Student: What surface does this binder cover on its target, SCAN domain-containing protein 3 from Ecdysozoa?

Target: MHCVIHRQALVAKTLPDDLREDLNFAVEVVNYVQSSALNIRLFAALCESLNADHMALLHHTEVCWLSKGNMLGRIYELREAVAEFLEQRGRRTMCRAFKSEHCQLSLAYLADIFEALNSLNLKLQGANANVMAHYDIVQSFIEKISL

Starting binder: NEEDEEEKIEIAIALLKALKRSAKRTKNEKSIEMAYEITEHFIKELGLDPEIDEIFKKALKKVLKQQ

Computed backbone of the complex, before any changes:
């Protein structure tokens, strides 16, 4: 299972600065909402009043893509509640940044990226460890994307 | 090394899947253009071999046309 660790390290090494900053901001928002029992209860009540499908964000860990993907998906789903919560708690700078078009688009895309990384089943095993083998495998996969 | 290239290819494939999923989810042209630019930049930063990089460049354009 060393492939997952290597891919996580490579993604961390190559993640563009813009996406890294957006990811770090999302983590900051989650940490704030979960920073106290009061915040957790207030956020849950707000989610209920908005008829949201969930009443809590997911805790972020640094360890794996599954945690990042699930956390990002949840914050995006609850984005209306998060924005209103930040406003009600007086976090105006954080609220404005969260509500920005850039942040909202980045959250949606980051969630999709980490979900795809979590579900990555295509393994380019070393059995065909030459450039032609990789080329053929990539071409076959791209054809299967179905337009 | 070749192991790094294989892992870069796997990441690039995942990024293409994410772009296609994002395009279907949002249906917003501005959102799709942003995701395309970010994905293109990310794949470029991976530093893939030129032959493989060209395949992904063509695939990126193909995904955009589907939207």
């Amino acid at each position: 299972m060393h492939c997952v660790i290597h891919r996580q390290a490579l993604v961390a090494k190559t993640l563009p600065d813009d996406l890294r900053e957006d990811l770090n901001f999302a983590v900051e928002v989650v940490n704030y909402v979960q920073s106290s029992a009061l915040n957790i209860r207030l956020f849950a009540a707000l989610c209920e009043s908005l008829n949201a499908d969930h009443m809590a964000l997911l805790h972020h860990t640094e360890v794996c893509w599954l945690s990042k993907g699930n956390m990002l998906g949840r914050i995006y789903e609850l984005r209306e509640a998060v924005a209103e919560f930040l406003e009600q708690r007086g976090r105006r700078t954080m609220c404005r940044a969260f509500k920005s078009e850039h942040c909202q688009l980045s959250l949606a895309y980051l969630a999709d990226i980490f979900e795809a990384l979590n579900s990555l089943n295509l393994k380019l095993q070393g059995a065909n460890a030459n450039v032609m083998a990789h080329y053929d495998i990539v071409q076959s996969f791209i054809e299967k994307i179905s337009l | 090394n070749e192991e790094d290239e294989e892992e870069k290819i796997e990441i690039a494939i995942a990024l293409l899947k994410a772009l296609k999923r994002s395009a279907k989810r949002t249906k917003n042209e501005k959102s799709i253009e942003m995701a395309y630019e970010i994905t293109e930049h990310f794949i470029k930063e991976l530093g893939l071999d030129p032959e493989i990089d060209e395949i992904f460049k063509k695939a990126l354009k193909k995904v955009l046309k589907q939207q």

Tutor: The binder, three helices and 67 residues, covers a mostly helical surface with hydrophobic stretches around target L10, I113 and V138, and charges at R7, E101 and D112. All structures and binding effects here are computed predictions, with no laboratory measurement behind them.

Student: With the starting binder as the template, the first round pairs K8→M with L15→R. Binder K8 grazes target L10, and binder L15 rests on target I113. What happens?

Tutor: The pair is expected to hurt, and no reliable pose emerges. Burying a charge against I113 is a plausible cause, though neither substitution appears alone.

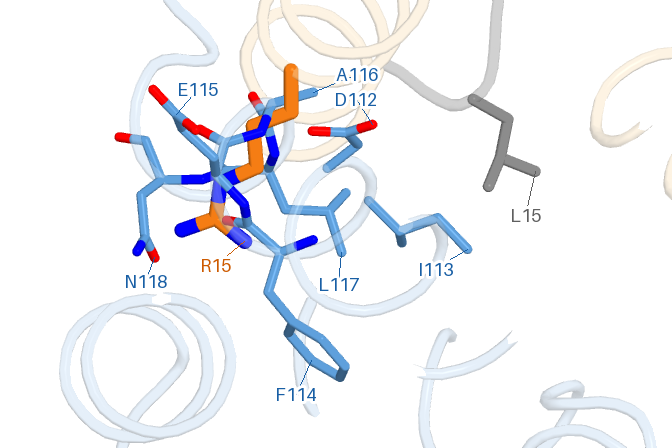
L15→R laid onto the template's pose near target D112, I113 and L117, with the old side chain gray, the new one orange and target residues blue. The close-ups each come from a single predicted structure, whose polar contacts are dashed; the description keeps to bonds found in a majority of the models.

Student: What about A18→I in helix 1? The alanine sits against target D112 and I113.

Tutor: That is expected to hurt, leaving the binder's placement uncertain. The space probably suits a methyl group better than a branched side chain.

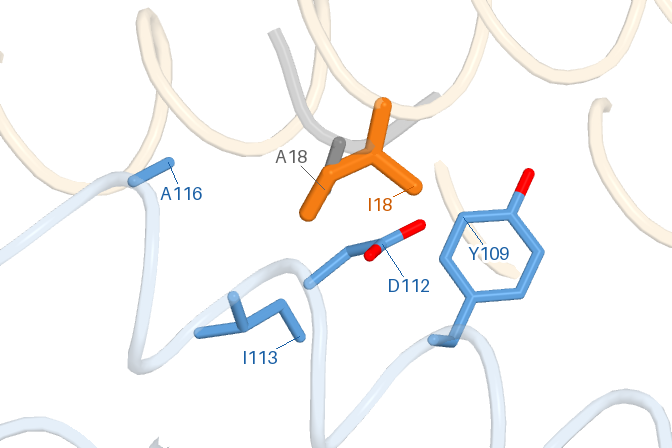
A18→I beside target Y109, D112 and I113.

Student: In helix 2, M34 touches target L105. How does M34→W fare?

Tutor: It is expected to help greatly, and becomes the template. The tryptophan leaves L105 for target L19, H102, S106 and Y109. Its broad ring likely fills space between helices that methionine leaves open.

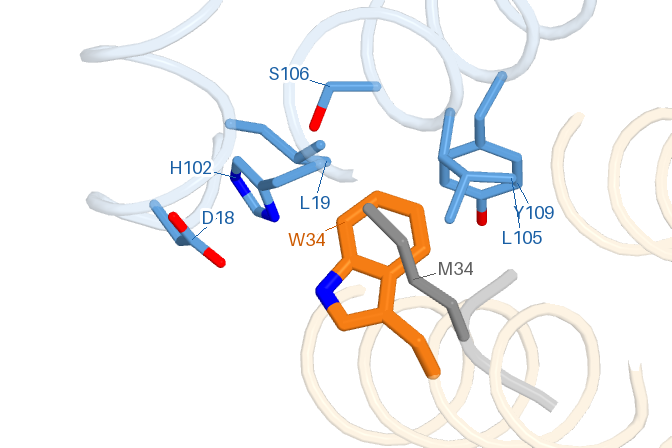
M34→W among target L19, H102, S106 and Y109.

Student: Next is E6→I, where the glutamate lies against target L124 and H134.

Tutor: Little change is expected, so the template stays. Isoleucine touches the same residues, suggesting that a hydrophobic side chain adds little here.

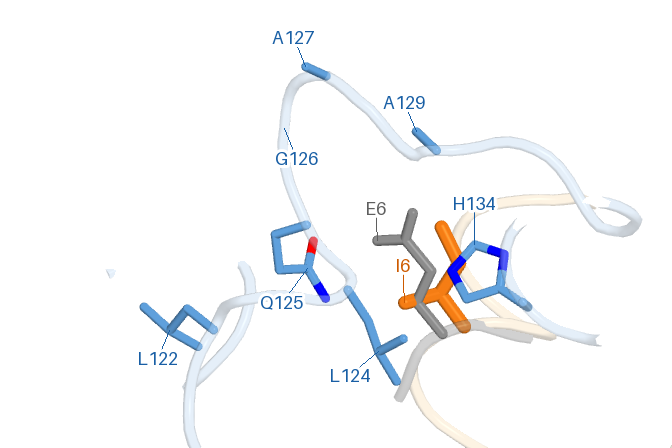
E6→I near target L124 and H134.

Student: And E6→D, shortening that same glutamate?

Tutor: Predicted binding again holds level. Aspartate keeps target L124 and hydrogen-bonds to H134, so the position seems tolerant of either chemistry.

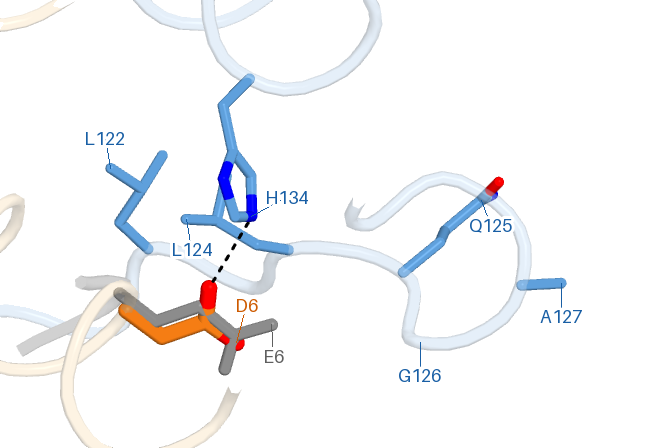
E6→D near target L124, Q125 and H134.

Student: What of D4→S with D49→I? Binder D4 hydrogen-bonds to target H6, while D49, in a loop, brushes target V131.

Tutor: Together they are expected to hurt. Isoleucine settles on V131, but serine finds no steady partner. Losing the H6 bond might matter, although binder E7 picks one up, so the cause is unclear.

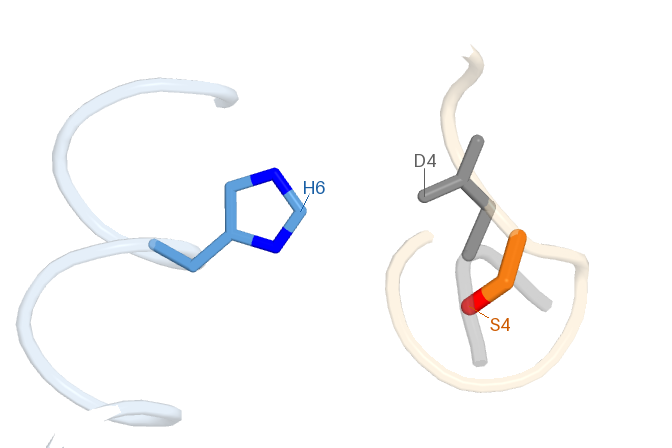
D4→S near target H6.

Student: F56 in helix 3 packs against target V138. What does F56→Y do?

Tutor: Expect it to hurt badly, with no dependable pose. The only addition is a hydroxyl, which may be crowded or buried without a hydrogen-bonding partner.

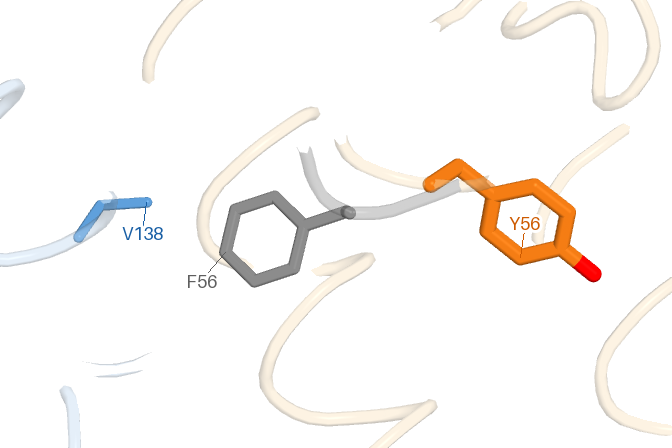
F56→Y beside target V138.

Student: Back in helix 2 come A35→F and I38→R. The alanine hardly reaches target Y109, and the isoleucine contacts target P16, L19 and Y109.

Tutor: This combination is expected to help, and both enter the template. Phenylalanine lies against target L105, S106 and Y109, while arginine keeps L19 and forms a salt bridge with target D18. Fuller packing and complementary charge could each contribute, but their shares cannot be separated.

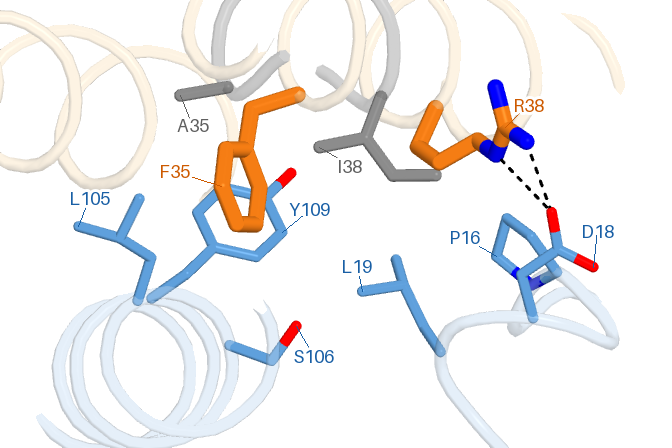
A35→F and I38→R with target D18, L19, L105, S106 and Y109.

Student: How about I11→V with S22→V? Binder I11 touches target R7, L10, V11 and L117, and S22 skims target Y109.

Tutor: They are expected to help, and the template takes both. At position 11, valine gives up L117 but keeps the rest; at 22, it packs against Y109. Binder R25 also gains a hydrogen bond to target Y76. Eased crowding or better cover for the tyrosine ring may be responsible.

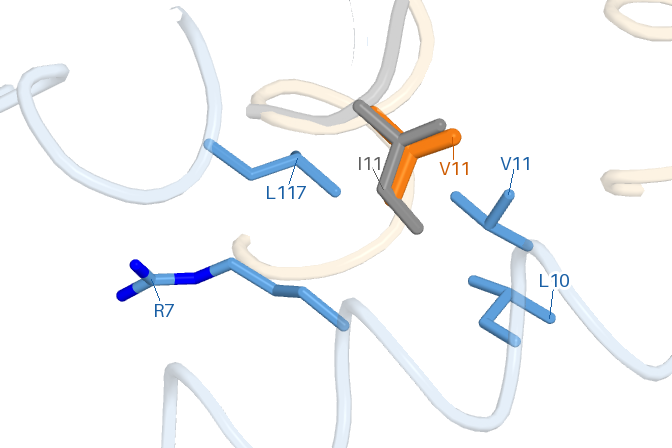
I11→V against target R7, L10, V11 and L117.

Student: Then there is E2→S, at a glutamate just within reach of target H134.

Tutor: No real difference is expected, and the template stands. Serine makes no lasting contact, and this tip of the binder probably contributes little.

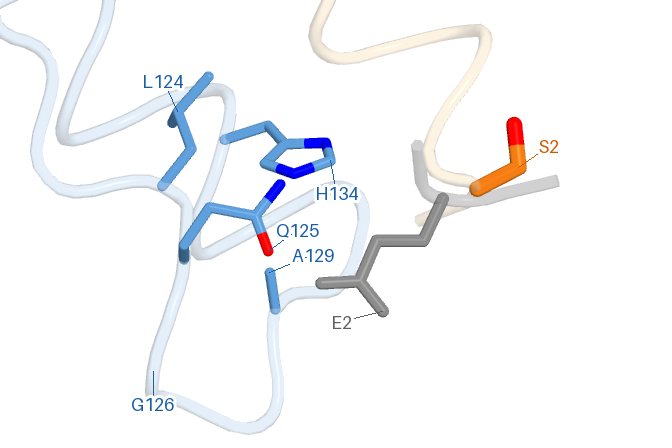
E2→S near target Q125 and H134.

Student: Binder E10 forms a salt bridge with target R7 and touches L120. What follows from E10→Q?

Tutor: The prediction is essentially unchanged. Glutamine hydrogen-bonds to R7 and contacts target L122, while binder E7 takes over the salt bridge, which may compensate.

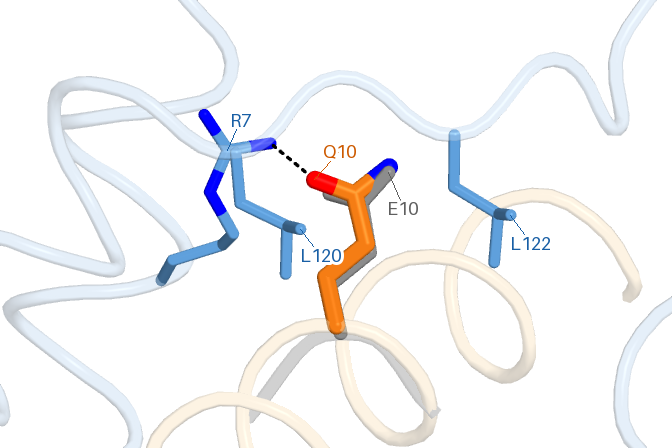
E10→Q with target R7, L120 and L122.

Student: And K20→L? The lysine hydrogen-bonds to the backbone of target I145 and leans on L147.

Tutor: It is expected neither to help nor to hurt. Leucine packs on I145, as binder L16 now does, perhaps offsetting the lost bond.

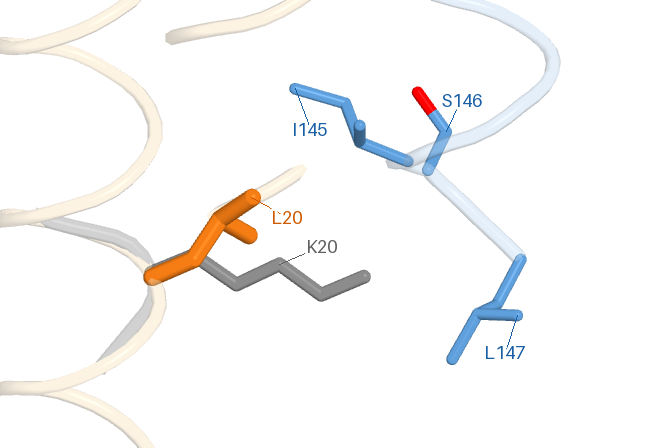
K20→L beside target I145 and L147.

Student: D49→K reverses the charge on the loop residue that brushes target V131. What is predicted?

Tutor: Much the same binding. Lysine also only skims V131, so charge here seems to matter little.

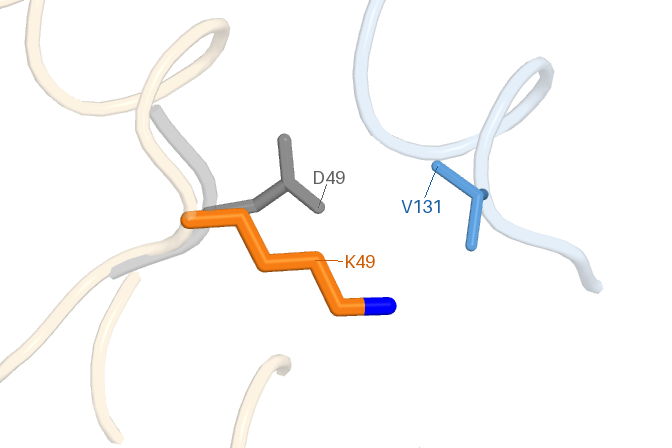
D49→K near target V131.

Student: Now S31→D comes with I55→A. Binder S31 hydrogen-bonds to target E101, and I55 packs against target Y135, V138 and I142.

Tutor: The expected effect is about neutral. Aspartate touches target L105 but puts a like charge beside E101, and alanine retains only Y135. Both look unfavorable, so the contacts do not explain this result.

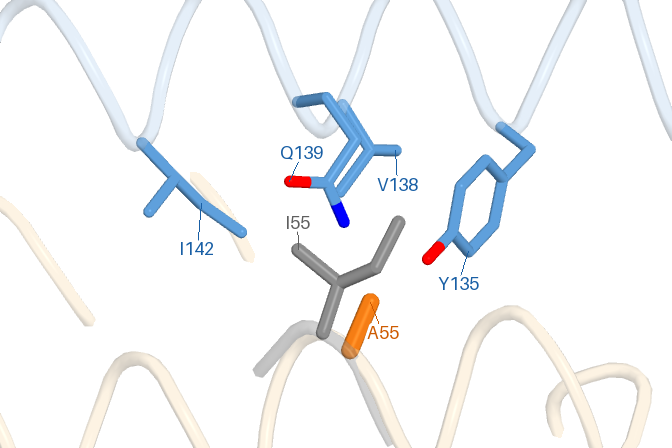
I55→A with target Y135, V138 and I142.

Student: What about E2→K and E51→M? Binder E2 is marginally in touch with target H134, as E51 is with target V131 and Y135.

Tutor: Predicted binding hardly moves. Lysine stays peripheral, while methionine packs against target V131, M132 and Y135. That patch may be too exposed to reward extra contact.

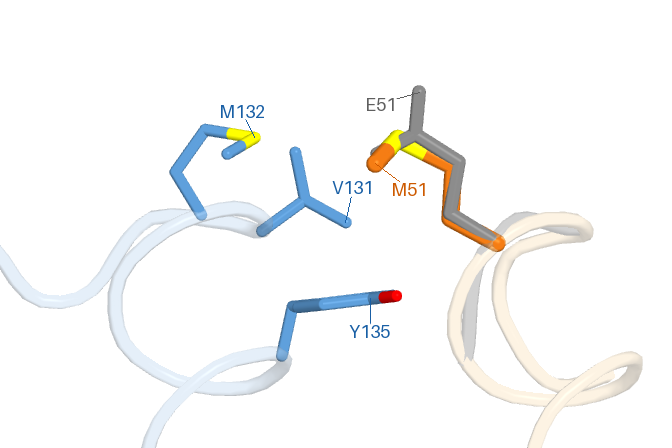
E51→M against target V131, M132 and Y135.

Student: And E3→Q with K20→M? Binder E3 grazes target C3, and K20 still has its backbone bond to target I145 and its contact with L147.

Tutor: No appreciable shift is expected. Glutamine has no steady partner, and methionine lies along I145 and L147. As with leucine, packing seems able to replace the hydrogen bond.

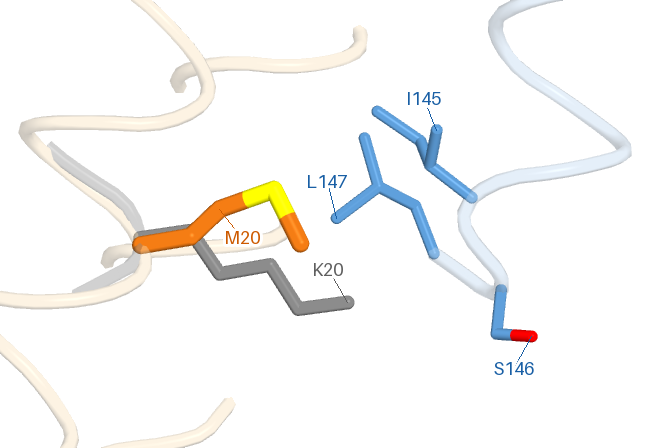
K20→M beside target I145 and L147.

Student: What of E5→Y with I9→D? Binder E5 has no regular partner, whereas I9 rests on target L124, H134 and V138.

Tutor: These are expected to leave binding about where it is. Tyrosine barely reaches H134, while aspartate hydrogen-bonds to it and keeps V138. That bond may make up for lost packing.

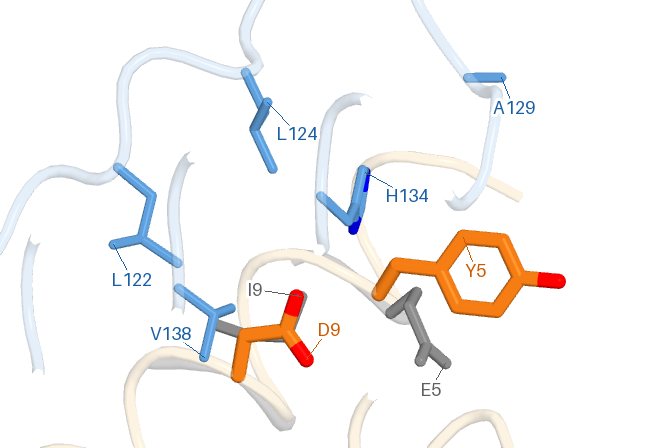
I9→D and E5→Y near target L124, H134 and V138.

Student: Which design comes out best overall?

Tutor: The template carrying I11→V, S22→V, M34→W, A35→F and I38→R. It has a confidently modelled interface and is expected to bind far better than the starting binder.

Final binder: NEEDEEEKIEVAIALLKALKRVAKRTKNEKSIEWFYERTEHFIKELGLDPEIDEIFKKALKKVLKQQ

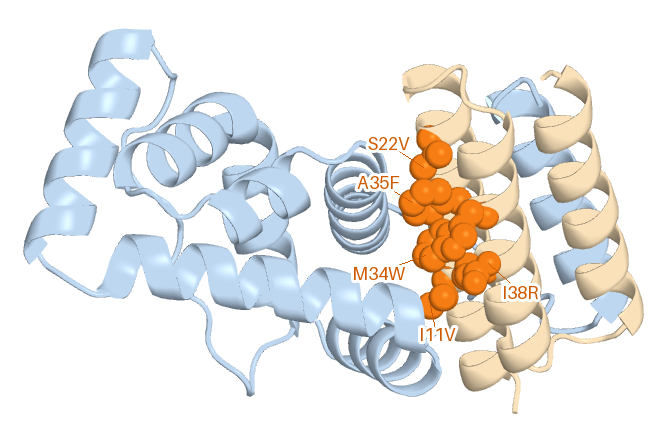
The whole final complex, with the target pale blue, the binder pale orange and side chains that differ from the start as orange spheres.

Student: So what does this target want from a binder?

Tutor: Above all, the predictions favor filling the region around target L19, H102, L105 and Y109. Tryptophan at binder position 34 has the clearest support. Phenylalanine at 35 with arginine at 38, facing target D18, is favored as a pair, as are valines at 11 and 22.

They also favor keeping a small alanine at binder 18 and probably leucine at 15, both against target I113, and phenylalanine at 56 against target V138 and I142. Binder R21 and R25 pair with target D112 in the models, though no round varies them. Binder positions 2, 6, 10 and 20 accept alternatives without predicted gain.

The things to avoid are branched bulk at 18, a ring hydroxyl at 56 and, less certainly, a charge at 15 or the combination of serine at 4 with isoleucine at 49.